A tyrosine on one helix of LYR motif-containing protein 4A, from Salmo salar, was the landmark of the binding site, touched by several side chains of an 82-residue starting minibinder. All structures and outcomes described here were computed, and remain plausible predictions that no experiment has checked.

Target sequence: MAACSRTQVISLYRMLIKESKKFPSYNYRTYALRRVKDSFRENLHVDNPKTLDMLLNQARENLAVIRRQVSIGQMYTAQRTIVEETGVHRDL

Starting binder: SEKQKEILKIEIKDQIKELEAQGLSSKEVKELIEKVYNKANSKEEAIKFAKAFKKKIGSKSWVLILLLFRLADIIISLKKLQ

Computed backbone of the complex, before any changes:
């Protein structure tokens, strides 16, 4: 139980790193990577089952937020690029 | 362009929904939007307001700051198109 939760938490931290690397903004990417890595180091030795469950839930929520922000940002950047290409010559 | 402004406004609405899903009230989000729009003249200033806002609202998850940064960036981008 606790060993499974610890393994799951570590896996989620690895996923958080992977997703955070997808941010095109240097500032967002570097901030997110730093916070994930710091959280990983701070919680590396946690053995308490209740604390591991809390970390698991936090990591899942954080991963969902990051994935949405990466996806939403890519979508709106694409939309703005398309609008720029179709209308650029008329903006004087 | 007017179409670019329209896209940014839609993006703001989506970001507000993300912030509210993280537990911020509509009043808190509006407060940040108004401060950045009225007081920030650069992306750097907007980011500083977002950081100060995060400290003020307390101990929510660290990912909240990424949502606030993005909201601030969108607002300053819209302001510069006005």
């Amino acid at each position: 139980m606790a060993a499974c939760s610890r393994t799951q938490v570590i896996s989620l931290y690895r996923m958080l790193i992977k997703e955070s690397k997808k941010f095109p903004s240097y500032n967002y990417r570097t901030y997110a990577l730093r916070r994930v890595k710091d959280s990983f180091r701070e919680n590396l030795h946690v053995d308490n089952p209740k604390t591991l469950d809390m970390l698991l839930n936090q990591a899942r929520e954080n991963l969902a937020v990051i994935r949405r922000q990466v996806s939403i940002g890519q979508m709106y950047t694409a939309q703005r690029t398309i609008v720029e290409e179709t209308g650029v010559h008329r903006d004087l | 362009s007017e179409k670019q402004k329209e896209i940014l406004k839609i993006e703001i609405k989506d970001q507000i929904k993300e912030l509210e899903a993280q537990g911020l009230s509509s009043k808190e989000v509006k407060e940040l939007i108004e401060k950045v729009y009225n007081k920030a003249n650069s992306k750097e200033e907007a980011i500083k307001f977002a950081k100060a806002f995060k400290k003020k609202i307390g101990s929510k998850s660290w990912v909240l700051i990424l949502l606030l940064f993005r909201l601030a960036d969108i607002i300053i981008s819209l302001k510069k198109l006005q």

The binder's fourth helix lay against that tyrosine, Y28, while its first helix ran past target Y76 and R80. Each round altered the incumbent, the best design up to that point.

## Round 1: K3R, V63I, F69M

Introduced together, K3R, V63I and F69M conserved the predicted affinity and were not kept. Isoleucine touched target N62, V65 and I66 as valine had. Methionine stayed against target Y28 without the former backbone hydrogen bond, and arginine approached the like charge of target R90.

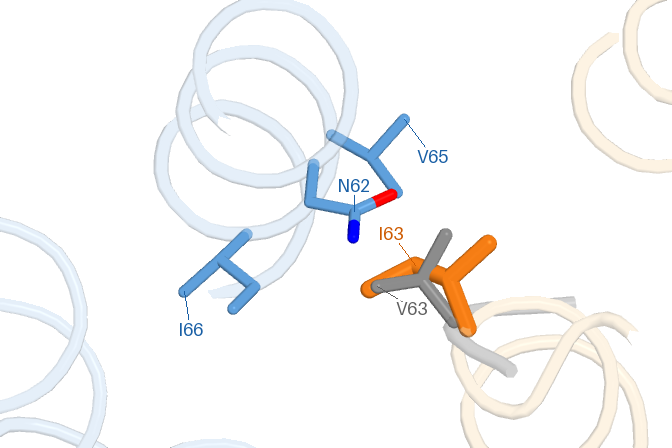
V63I beside target N62, V65 and I66, with the old side chain gray, the new one orange and target residues blue. Here and below, any dashes link polar atoms that lie close in one sampled model; a bond that most other predictions lack is treated as absent in the text.

## Round 2: Q15T

The Q15T variant probably underperformed the incumbent in modelled binding and was set aside. Glutamine had hydrogen-bonded to target Q69, whereas threonine, perhaps too short, found no steady partner. The binder shifted, and its E11 lost a salt bridge to target R80.

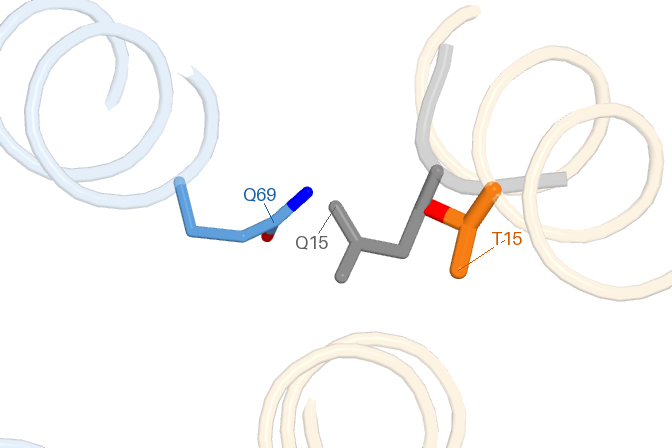
Q15T with target Q69.

## Round 3: I65E

With I65E, the binder was predicted to bind far more avidly, and this variant became the incumbent. Isoleucine had simply rested against target Y31. Glutamate kept that contact, hydrogen-bonded to the tyrosine and formed a salt bridge with target R35, suggesting that this patch suited a polar group better than hydrocarbon alone.

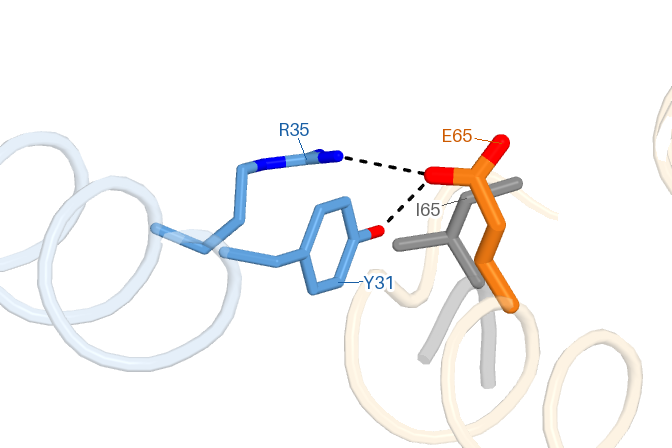
I65E with target Y31 and R35.

## Round 4: E11L, W62P

For this binder, E11L with W62P greatly hindered predicted binding, and the pair was dropped. The variant could not be reliably placed on the target. Glutamate had paired with target R80, and tryptophan had covered target A32, R35, V36 and I66. Replacing that broad ring with proline, which can distort a helix, was a plausible cause, although neither change was tested alone.

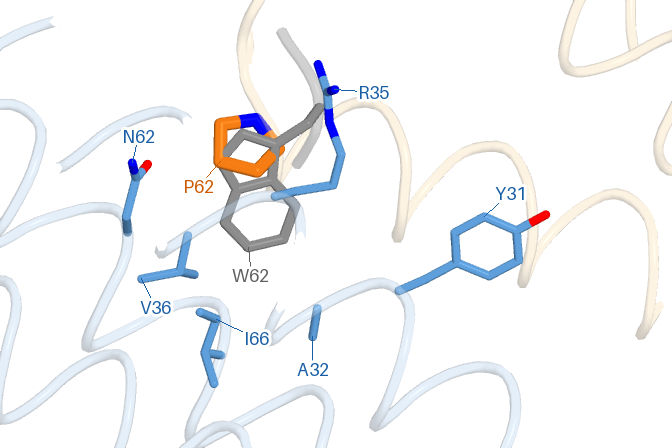
W62P with target A32, R35, V36 and I66.

## Round 5: R70M

The R70M variant's computed affinity seemed the same as that of the incumbent, which stayed. Arginine's hydrogen bonds to target Q69 disappeared, while methionine kept touching target Y28 and reached F23. Nonpolar contact may have offset the polar loss.

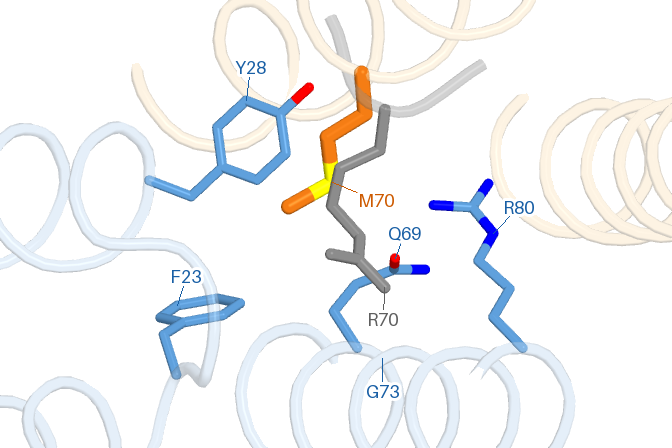
R70M among target F23, Y28 and Q69.

## Round 6: Q4K, F69M, D73E

Once introduced, Q4K, F69M and D73E slightly improved the predicted affinity, and all were carried forward. Lysine only grazed target V83, as glutamine had. Methionine retained target Y28 and Y31 but lost L92, and glutamate preserved aspartate's hydrogen bond to target Y28. These contacts did not explain the small gain.

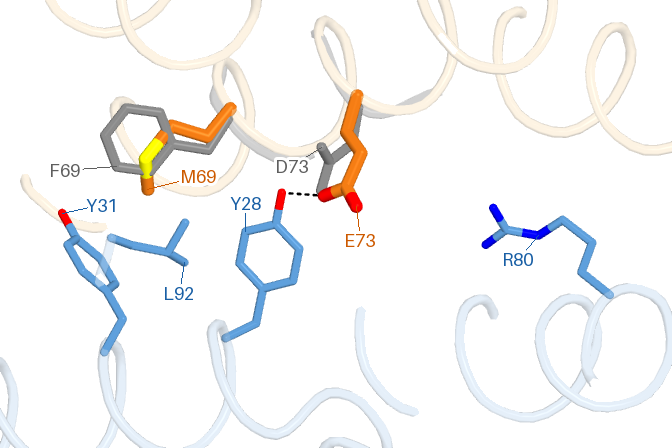
F69M and D73E with target Y28, Y31, R80 and L92.

## Round 7: Q15Y, V63Y, R70I

The variant carrying Q15Y, V63Y and R70I fell far short of the incumbent in predicted binding and was discarded. The old residues had engaged target N62, V65 and Q69, but the binder now sat differently, with all three replacements against target Y13. Lost hydrogen bonds to Q69 and added bulk at binder position 63 may have disfavored the original arrangement.

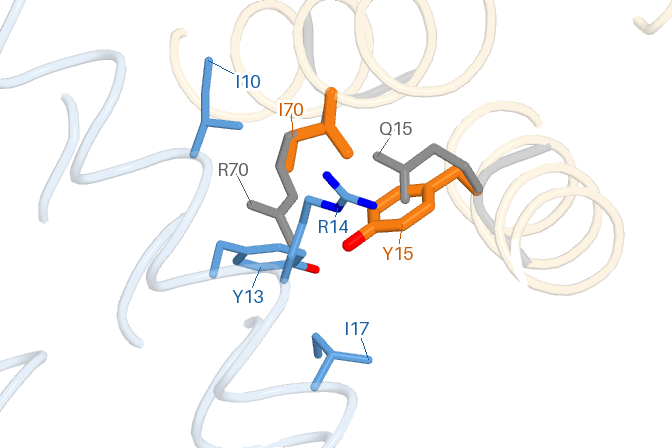
R70I and Q15Y near target I10, Y13 and R14, with the old binder laid onto the new pose.

## Round 8: V63I, R70M

With V63I and R70M, the binder was expected to bind less avidly, so the incumbent stood. Isoleucine added contact with target I66, but methionine touched target Q69 without arginine's hydrogen bonds, and binder D14 lost its bond to target Y76. Both changes had appeared in neutral variants, so the cost may have arisen from their combination or the altered background.

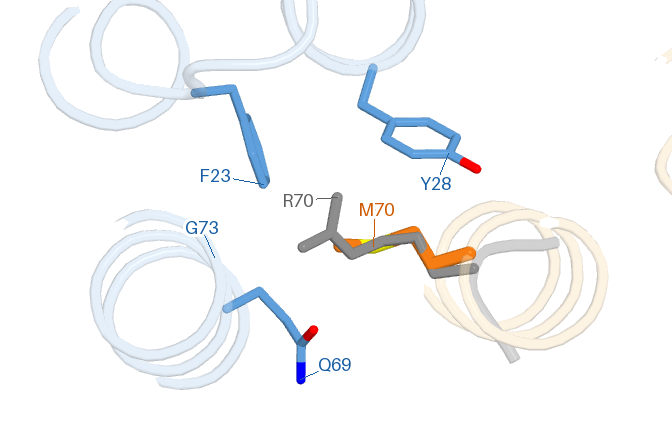
R70M with target F23, Y28, Q69 and G73.

## Round 9: E11L, D14K

Together, E11L and D14K helped predicted binding and entered the incumbent. The acids had supplied a salt bridge to target R80 and a hydrogen bond to target Y76. In a shifted pose, both replacements lay against target I72 and M75, with leucine also touching Y76, while binder K3 and K4 reached target I82.

Covering this nonpolar surface with leucine and lysine's hydrocarbon stem probably outweighed the lost polar bonds, though neither change could be credited separately. The result also made W62P the likelier liability in round 4.

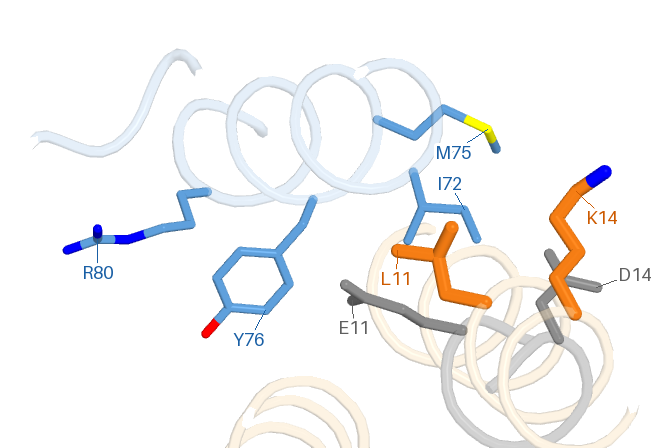
E11L and D14K with target I72, M75, Y76 and R80.

## Round 10: K4R, K14L, L32F

After K4R, K14L and L32F, modelled affinity appeared level with the incumbent's, and none was retained. Arginine hydrogen-bonded to target Q79 instead of the I82 backbone, leucine kept target I72 but lost M75, and binder position 32 remained off the interface. Binder E65 also lost its salt bridge, so gains and losses may have cancelled.

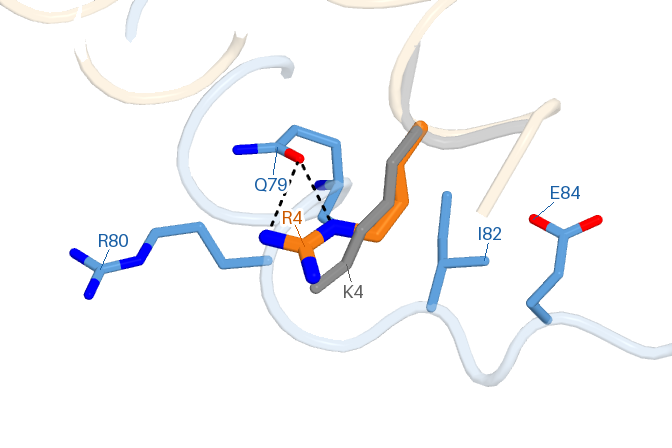
K4R with target Q79, R80, I82 and E84.

## Round 11: K4N, E18H

Introducing K4N and E18H left predicted affinity conserved and the incumbent in place. Asparagine touched target Q79 and V83 instead of R80 and I82. Histidine stayed against target R68 without glutamate's salt bridge, suggesting that this charge pair was dispensable here.

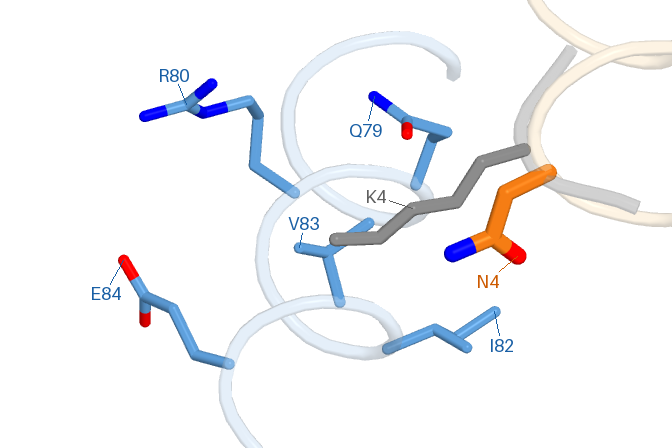
K4N with target Q79, R80, I82 and V83.

## Round 12: S1R, K4I, L67V

The variant with S1R, K4I and L67V underperformed the incumbent in computed binding and was not adopted. The binder's N-terminal end traded hydrogen bonds with target E84 and I82 for contacts with V83, V88 and L92. The shorter valine kept target Q69 but lost V65. Either region could have accounted for the decline.

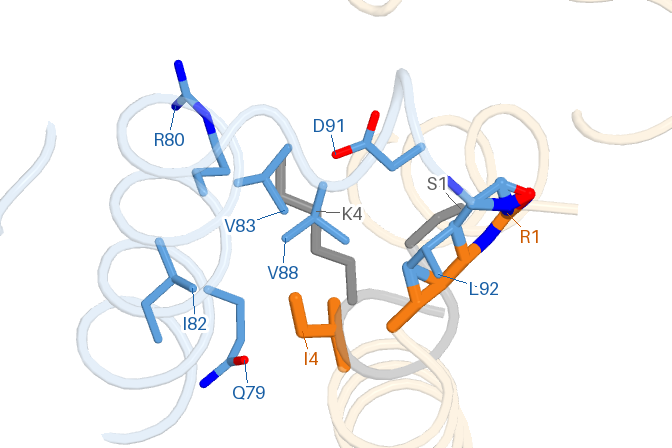
K4I and S1R with target I82, V83, V88 and L92.

## Round 13: E65Y

With E65Y, the binder was predicted to bind much as before, and glutamate was kept. Tyrosine lay against target Y31 without the hydrogen bond or the salt bridge to R35, while the backbone of binder W62 gained a bond to Y31. The salt bridge therefore seemed inessential, perhaps because aromatic contact and the new bond compensated.

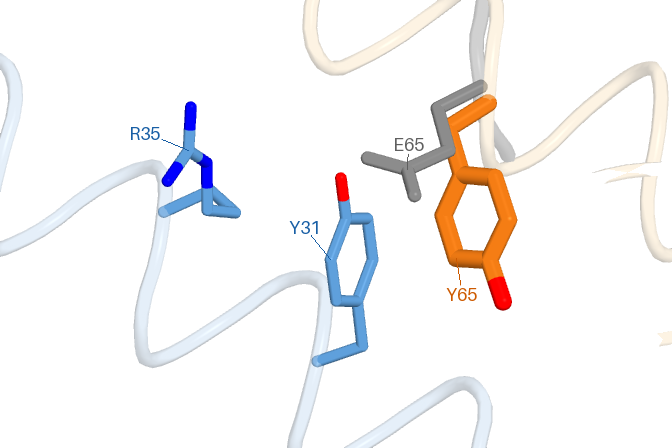
E65Y with target Y31 and R35.

## Round 14: L8N, W62Y, S77I

For this binder, L8N, W62Y and S77I were jointly binding-neutral in the prediction and were left out. Asparagine gained a hydrogen bond to target Y76 as isoleucine gave up serine's. Tyrosine kept tryptophan's contacts with target R35 and V36, exchanging A32 and I66 for Y31 and a bond to N62, which suggested that another aromatic ring could serve.

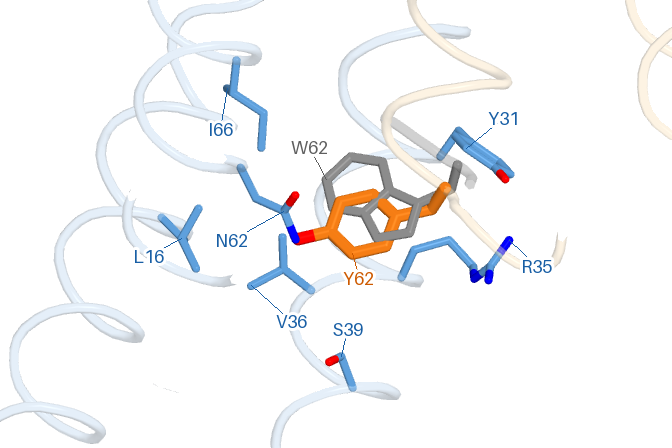
W62Y with target Y31, R35, V36 and N62.

## The resulting design

The best design was that of round 9. It carried Q4K, E11L, D14K, I65E, F69M and D73E, and was predicted to bind far better than the start.

Final binder: SEKKKEILKILIKKQIKELEAQGLSSKEVKELIEKVYNKANSKEEAIKFAKAFKKKIGSKSWVLELLLMRLAEIIISLKKLQ

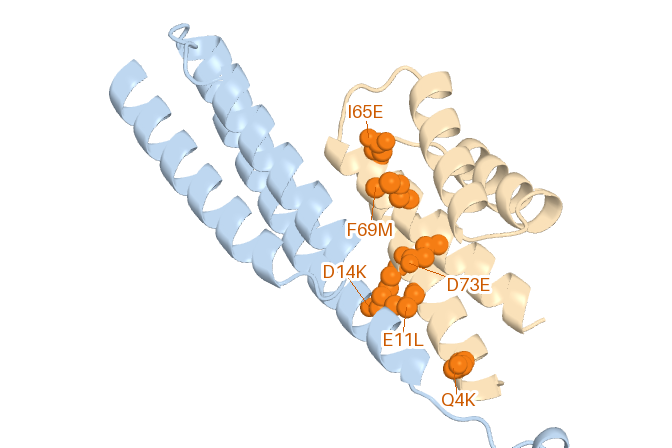
The whole final complex, with the target pale blue, the binder pale orange and side chains that differ from the start as orange spheres.

On the binder's fourth helix, the predictions most clearly favored glutamate over isoleucine at position 65, facing target Y31 and R35, with tyrosine a comparable alternative. They supported an aromatic ring at 62, a compact aliphatic residue at 63 and leucine at 67, while binder M69, R70 and E73 surrounded target Y28.

On the first helix, they favored leucine at 11 together with lysine at 14 over target I72 and M75, and probably glutamine at 15 to reach target Q69. Binder positions 4 and 18 were more permissive. The predictions argued against proline at 62, tyrosines at 15 and 63 combined with isoleucine at 70, and V63I paired with R70M, as well as L67V with S1R and K4I, although each of these warnings rested on changes made together.